Target, the actinorhodin polyketide synthase acyl carrier protein from Actinoplanes: MTTFTMEDLGAVLKDAAGAPETGAWNDDVLDLPFYELGYDSLALLEVSARIGRQFKIAIPDDAVVEMKTPRIAVEYINARITGA

Starting binder, a nanobody (VHH): QVQLVESGGGLVQAGGSLRLSCAASGSVFPLDSMGWYRQAPGKQREVVATSYIDEPDYYADSVKGRFTISRDNDKNTVDLQMNNLKPEDTADYYCRAVVPLDDDQILRYWGQGTQVTVSS

The predicted pose of the binder on its target:
Amino acid sequence: MTTFTMEDLGAVLKDAAGAPETGAWNDDVLDLPFYELGYDSLALLEVSARIGRQFKIAIPDDAVVEMKTPRIAVEYINARITGA
Amino acid sequence: QVQLVESGGGLVQAGGSLRLSCAASGSVFPLDSMGWYRQAPGKQREVVATSYIDEPDYYADSVKGRFTISRDNDKNTVDLQMNNLKPEDTADYYCRAVVPLDDDQILRYWGQGTQVTVSS
Repeated sequence: MTTFTMEDLGAVLKDAAGAPETGAWNDDVLDLPFYELGYDSLALLEVSARIGRQFKIAIPDDAVVEMKTPRIAVEYINARITGA
Repeated sequence: QVQLVESGGGLVQAGGSLRLSCAASGSVFPLDSMGWYRQAPGKQREVVATSYIDEPDYYADSVKGRFTISRDNDKNTVDLQMNNLKPEDTADYYCRAVVPLDDDQILRYWGQGTQVTVSS
């Protein structure tokens, strides 16, 4: 049984765009917007494309715009994995 | 260019209080978020509290109920009232401001930091 975790998201972000500018990656940042953490829309599109390829799910660009926080992203991706 | 200047740090005994203040100068746009981060020796920098224009203020779990963030948009200042201070609150405290521009540019600013030391 596969679930997508906050740790998984952090690993893909770090690989694609680097560590968060703000520092620690943990549950304290779950509800902070990605732009606060130093990630712009290009970074999120790249990360979403990588996750889509890895987990064989579709993440439309419109969905990426709505992924304002790490919590929202993790929830969206898990819903796609389980509903696929 | 926005410049952030912190003040209010110092040495305090456990259980005491301090109030940090951060003033932003040179702002061309309303700042979307202003907040506080901290870094203790040997640790990664972590969020403490962030104030947003149109969203509820955010607090890290470790400071909820003890710290209060407040913001004055007319003066472009953000304050952090720190009550019931504990030795684990000892850190350099940094002001941060973020301005997301309309063309997907994000301007991000840090202050120089102010030291808070809480003795047991």

The site was an acidic stretch of short helices and loops running from the target's Glu21 to Ser41. Its carboxylates included Glu21, Asp28, Glu36 and Asp40, with a more hydrophobic patch at Leu32, Pro33 and Tyr35. The nanobody met it with framework residues and all three CDRs.

All structures and outcomes here were computed by a structure prediction model, and none was tested experimentally. Each mutant was built on and compared with the baseline, the best design at that point. Mutations always refer to the binder, which is numbered sequentially rather than by an antibody scheme.

## Mutant 1: P30I

When P30I was applied, predicted binding persisted essentially unchanged. Neither proline nor isoleucine at this CDR1 position made lasting contact with the target, so the new side chain apparently had nothing to work with. The baseline kept Pro30.

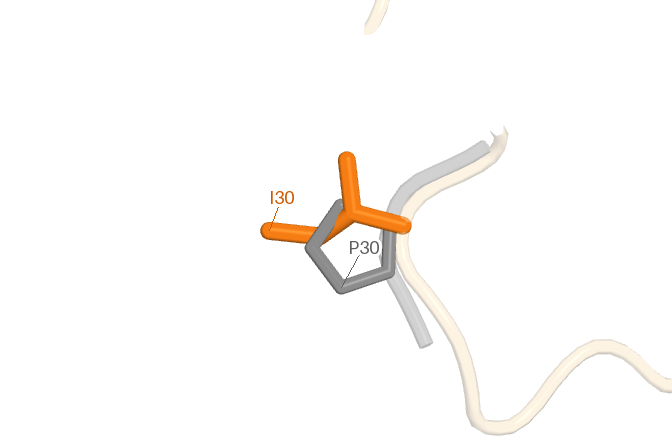
P30I, with the old side chain in gray and the new in orange; target residues, blue in these close-ups, are too distant to appear here. These views use one predicted model apiece and draw its polar contacts as dashes; the text follows the consensus of the predictions, so the two can differ.

## Mutant 2: Y58D

Y58D was a large loss for predicted binding. In CDR2, Tyr58 had hydrogen-bonded to the backbone of the target's Asp28 and rested against Leu32, whereas the mutant could not be placed reliably. Aspartate probably fell short of those contacts while bringing negative charge toward the target's Asp28 and Asp31. Tyr58 stayed.

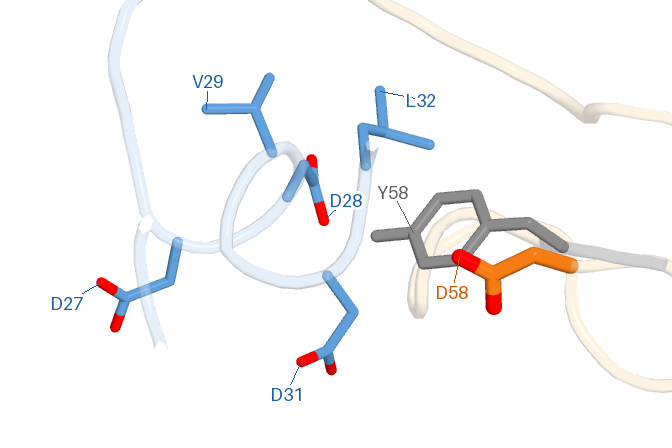
Y58D laid onto the baseline pose, near the target's Asp28, Asp31 and Leu32.

## Mutant 3: V98Y

With V98Y, modelled binding got much worse. Val98 in CDR3 had sat against the target's Tyr35 and Glu36, and the tyrosine mutant had no dependable binding mode. A space suited to valine was probably too tight for a phenol ring, and the mutation was dropped.

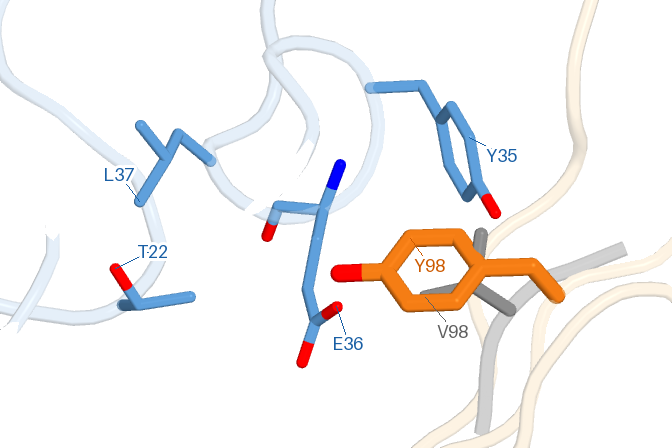
V98Y among the target's Thr22, Tyr35, Glu36 and Leu37.

## Mutant 4: S33N

Where S33N was made, predicted affinity fell sharply. The CDR1 residue Ser33 had hydrogen-bonded to the target's Glu36; with asparagine, the model of the complex became uncertain. An amide can also donate a hydrogen bond, so its greater size or different geometry was the likely problem. Ser33 was retained.

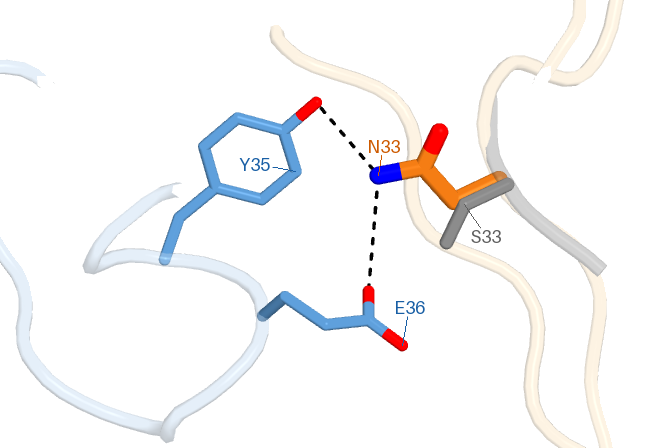
S33N beside the target's Tyr35 and Glu36.

## Mutant 5: S33K

When S33K was applied, the computed interaction weakened greatly. Lysine might seem a natural partner for the target's Glu36, but it replaced the serine's hydrogen bond and yielded no credible complex. Together with the asparagine result, this suggested that a small side chain mattered more here than complementary charge. The baseline stood.

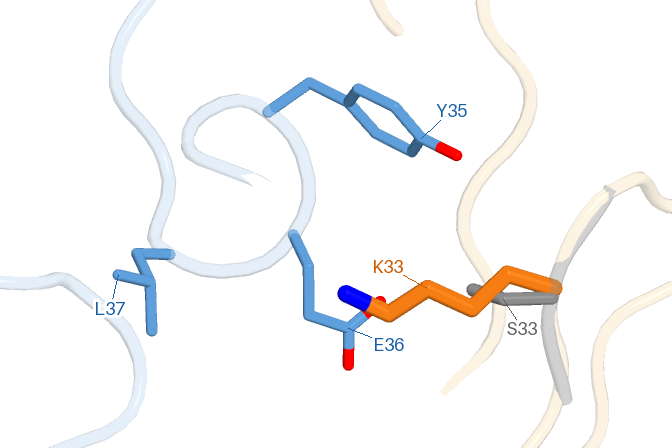
S33K superimposed on the baseline pose, with the target's Tyr35, Glu36 and Leu37.

## Mutant 6: D104T

D104T was about neutral for predicted binding. Asp104 in CDR3 had only grazed the target's Asp40 and Ser41, while threonine leaned on Leu42. The binder's Asp103 also gained packing and a backbone-to-backbone hydrogen bond with Ser41, and its Tyr58 reached the target's Asp31. These additions brought no clear benefit, and the mutation was not kept.

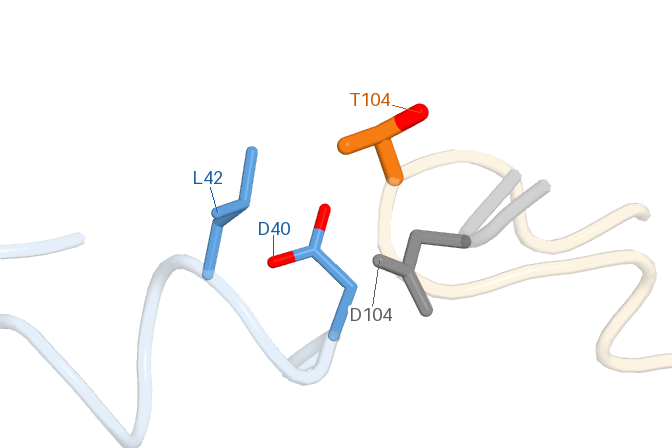
D104T near the target's Asp40 and Leu42, with the old binder laid onto the new pose.

## Mutant 7: D32G and R96Y

With D32G and R96Y together, predicted binding got far worse. Asp32 in CDR1 had packed against and hydrogen-bonded to the target's Tyr35. Arg96 in CDR3 had formed salt bridges with Glu21 and Glu36, hydrogen-bonded to the Glu36 backbone and contacted Thr22.

The mutant had no trustworthy placement and was discarded. Losing the arginine's charge was a plausible cause, but the pair could not be separated.

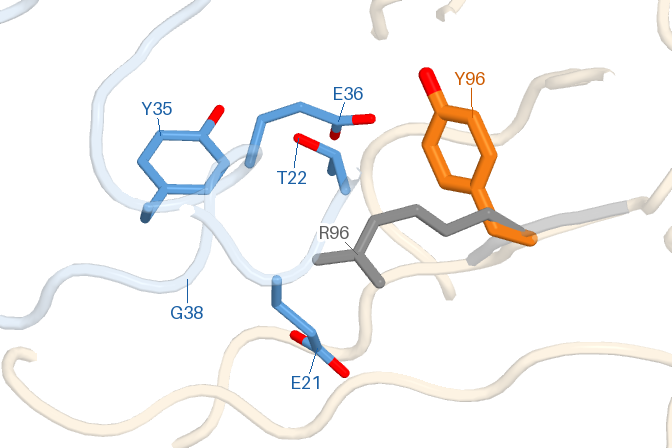
R96Y laid onto the baseline pose, near the target's Glu21, Thr22 and Glu36.

## Mutant 8: Y52F

Where Y52F was made, predicted affinity climbed. Tyr52 in CDR2 had rested on the target's Pro33, and phenylalanine contacted Leu32 as well. Elsewhere, the binder's Tyr58 gained contact with Asp31, and its Asp61 backbone hydrogen-bonded to Asp28. Removing the hydroxyl probably let the ring settle better on the nonpolar patch. This mutant became the baseline.

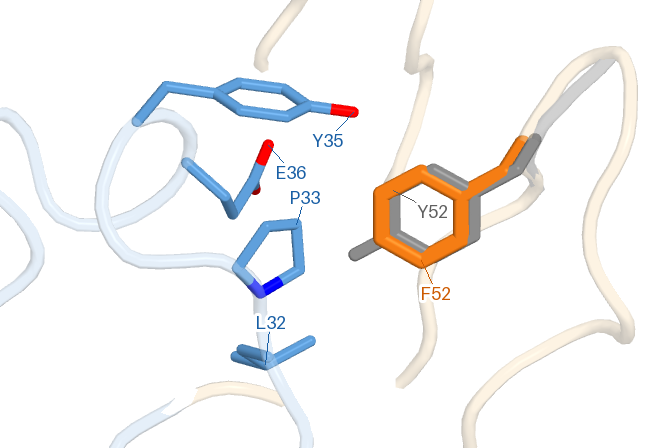
Y52F with the target's Leu32, Pro33, Tyr35 and Glu36.

## Mutant 9: R96N

When R96N was applied, modelled binding weakened severely. The complex could no longer be predicted with confidence, and this time the change at 96 stood alone. Short, neutral asparagine could not reproduce the arginine's salt bridges to the target's Glu21 and Glu36, which likely anchored the interface. Arg96 remained.

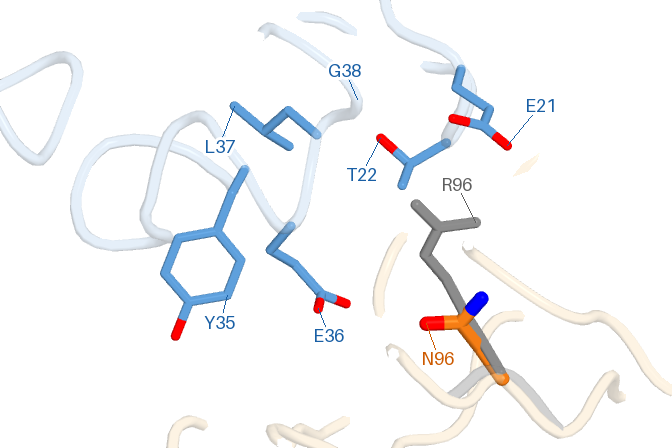
R96N overlaid on the baseline pose, near the target's Glu21, Thr22 and Glu36.

## Mutant 10: Y58W

Y58W was a loss for predicted binding. Tryptophan still lay against the target's Asp28 and Leu32, but lacked the tyrosine's hydrogen bond to the Asp28 backbone and its contact with Asp31. The binder's Val47 and Asp61 also lost their interactions with Asp28, although Arg96 gained packing against Glu21. The bulky indole seemed to unsettle the region around Asp28, and it was not adopted.

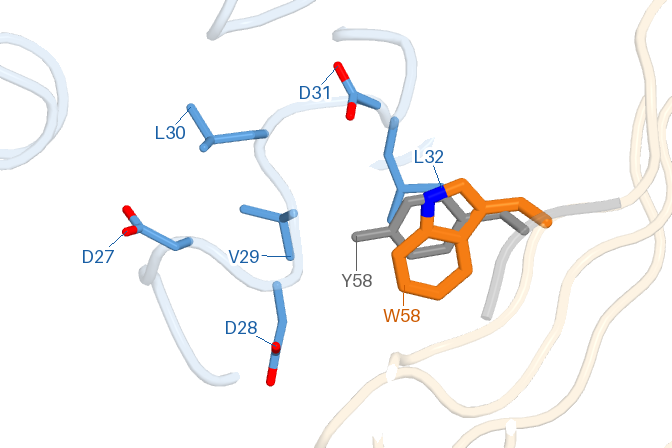
Y58W beside the target's Asp28, Asp31 and Leu32.

## Mutant 11: Y58H

With Y58H, predicted binding got better. Histidine preserved the hydrogen bond to the target's Asp28 backbone and the packing against Leu32, but added no contact, so the contacts alone did not explain the gain. A compact ring able to donate a hydrogen bond may have suited this acidic corner better than tyrosine, bulky tryptophan or negatively charged aspartate. His58 joined Phe52 in the baseline.

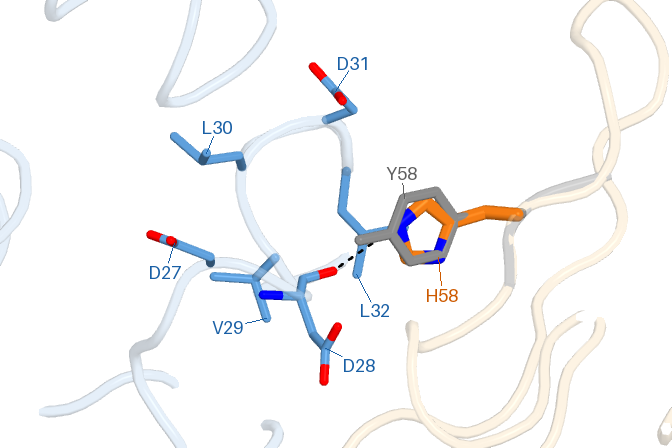
Y58H with the target's Asp28, Asp31 and Leu32.

## Mutant 12: D104T

Where D104T was made on the updated baseline, computed affinity was roughly preserved. Asp104 had by then acquired a hydrogen bond to the target's Ser41, which threonine traded for contact with Leu42. The exchange appeared to be an even one, and Asp104 stayed.

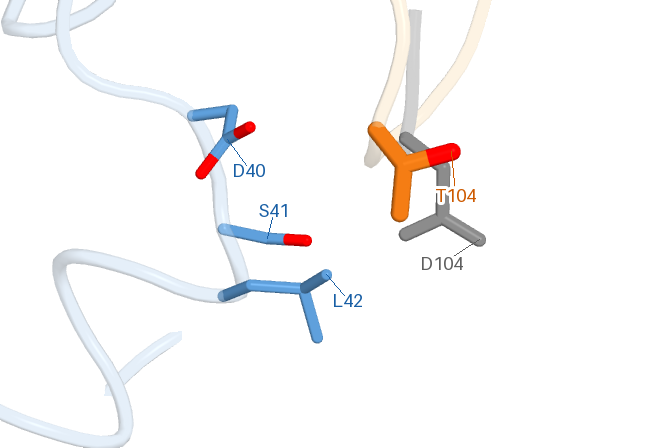
D104T near the target's Asp40, Ser41 and Leu42.

## Mutant 13: D103P

When D103P was applied, predicted binding held about level. The backbone of this CDR3 residue had hydrogen-bonded to the target's Ser41; with proline it still did, and also bonded to the Ser41 backbone. A main-chain contact would explain why the side chain mattered little. The mutation was not carried forward.

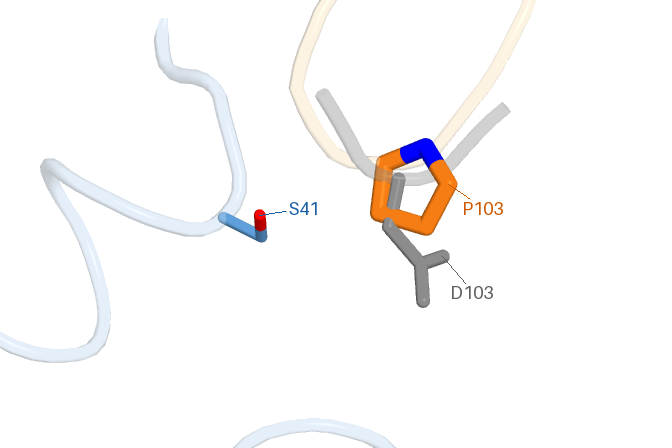
D103P next to the target's Ser41.

## Mutant 14: H58N and R96W

H58N with R96W was a heavy loss for modelled binding. The pair removed the histidine that met the target's Asp28 and Leu32 and the arginine that bridged Glu21 and Glu36, leaving no reliable complex. Neutral tryptophan at 96 was a likely culprit, given the R96N result, but neither mutation was tested alone. Both were rejected.

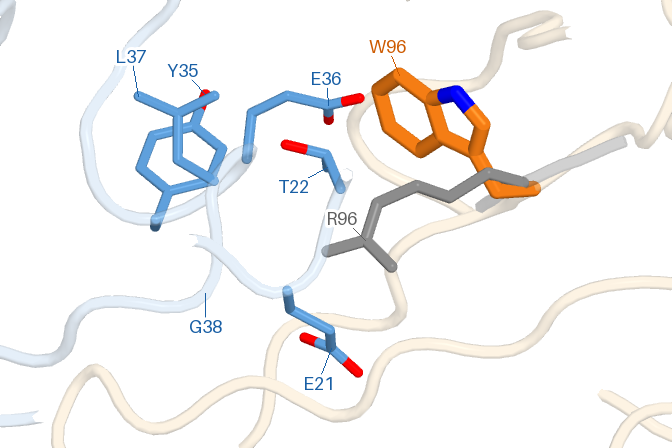
R96W laid onto the baseline pose, among the target's Glu21, Thr22, Tyr35 and Glu36.

## Mutant 15: I106V

With I106V, predicted binding stayed about where it was. The shorter CDR3 side chain kept contact with the target's Tyr35 but no longer reached Asp40, and the binder's Asp103 lost its hydrogen bond to Ser41. The binder's Arg108 gave up packing against Glu21, but gained contact with Gly38 and a hydrogen bond to the Tyr35 backbone. These shifts seemed to cancel, and Ile106 was retained.

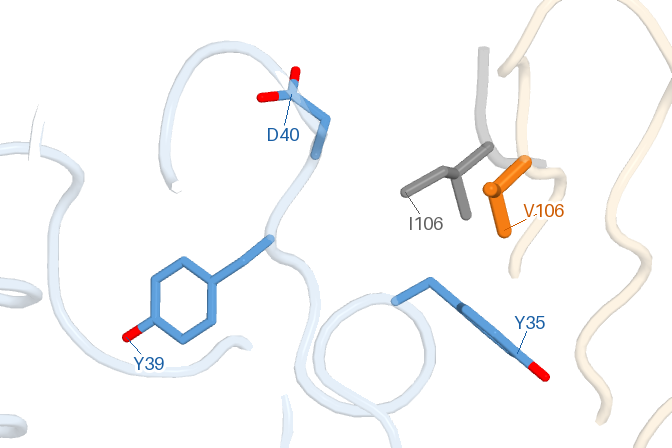
I106V with the target's Tyr35, Tyr39 and Asp40.

## Mutant 16: H58R and R96N

Where H58R and R96N were combined, predicted affinity dropped steeply. With the histidine by the target's Asp28 and the arginine between Glu21 and Glu36 both replaced, no convincing complex emerged. R96N had been as damaging alone, so this showed only that arginine at 58 did not rescue it. The baseline was unchanged.

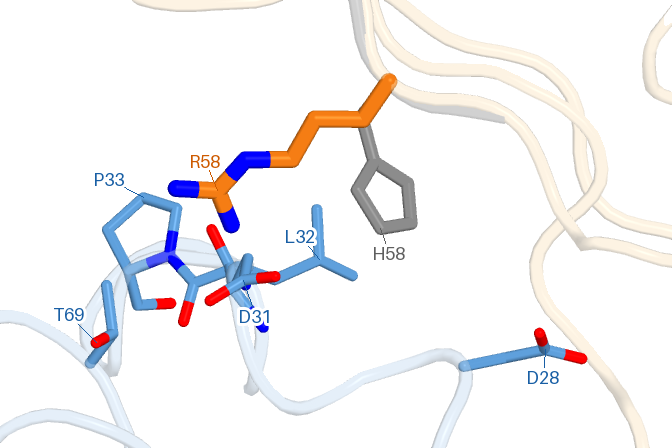
H58R superimposed on the baseline pose, near the target's Asp28, Asp31, Leu32 and Pro33.

## Mutant 17: D32Q and R108K

When D32Q and R108K were applied, the predicted interaction strengthened. Gln32 kept the aspartate's hydrogen bond and packing with the target's Tyr35. In CDR3, Arg108 had packed and formed a salt bridge with Glu21 and hydrogen-bonded to the Gly38 backbone, whereas lysine only brushed those residues. The binder's framework Trp110 gained a hydrogen bond and packing with Glu21, and its Phe52 reached Tyr35.

Glutamine may have helped by removing negative charge near an acidic surface, and lysine by making room for Trp110, but neither could be credited alone. Both entered the baseline.

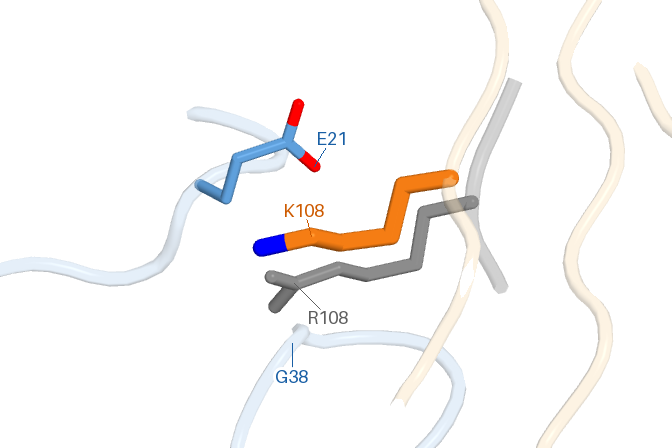
R108K beside the target's Glu21 and Gly38.

## Mutant 18: E55G

E55G was close to neutral for predicted binding. Glu55 in CDR2 had only skimmed the target's Pro33 and Tyr35, and glycine made no persistent contact. The binder's Gln32 lost its hydrogen bond to Tyr35 without an evident net cost. Position 55 appeared peripheral, and the baseline kept its glutamate.

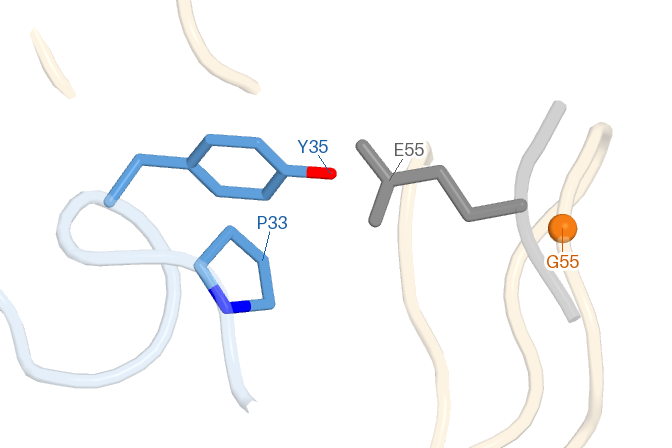
E55G near the target's Pro33 and Tyr35.

## The resulting design

The best design was mutant 17, carrying D32Q, Y52F, Y58H and R108K. It was predicted to bind far better than the starting nanobody, with a confidently modelled interface.

Final sequence: QVQLVESGGGLVQAGGSLRLSCAASGSVFPLQSMGWYRQAPGKQREVVATSFIDEPDHYADSVKGRFTISRDNDKNTVDLQMNNLKPEDTADYYCRAVVPLDDDQILKYWGQGTQVTVSS

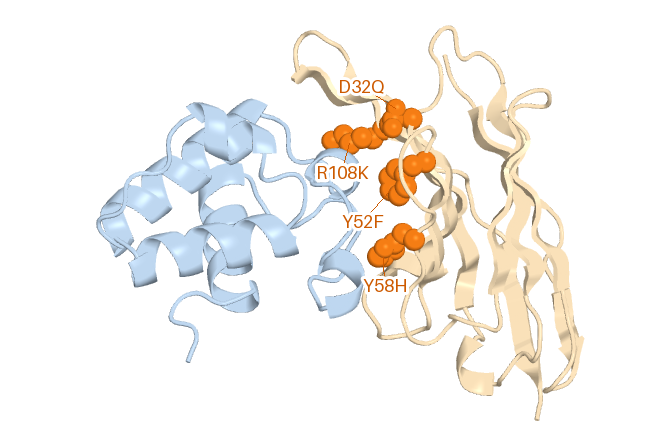
The whole final complex, with the target in pale blue, the binder in pale orange and side chains that differ from the start as orange spheres.

## What the target wants

The predictions favored arginine at binder position 96, bridging the target's Glu21 and Glu36, with a small serine at 33 and framework Tyr37 also hydrogen-bonding to Glu36. Around the target's Tyr35, they favored compact valine at 98, accompanied by Pro100 and either isoleucine or valine at 106.

On the target's Leu32 and Pro33, phenylalanine was preferred to tyrosine at 52. At 58, histidine did best, as a small ring that still hydrogen-bonded to the Asp28 backbone. Gln32 and Lys108 were favored as a pair, with Trp110 engaging the target's Glu21. The binder's framework Gln44, Arg45 and Val47 also contacted the target but were never varied, nor were its Glu46 and Asp61, which remained close to the like charge of Asp28.

The changes to avoid, by these predictions, were replacing Arg96, enlarging Ser33 or Val98, and putting aspartate or tryptophan at 58. Positive charge alone was no guide, as lysine at 33 showed. The substitutions tried at 30, 55, 103 and 104 made little difference to predicted binding, even when they added contacts.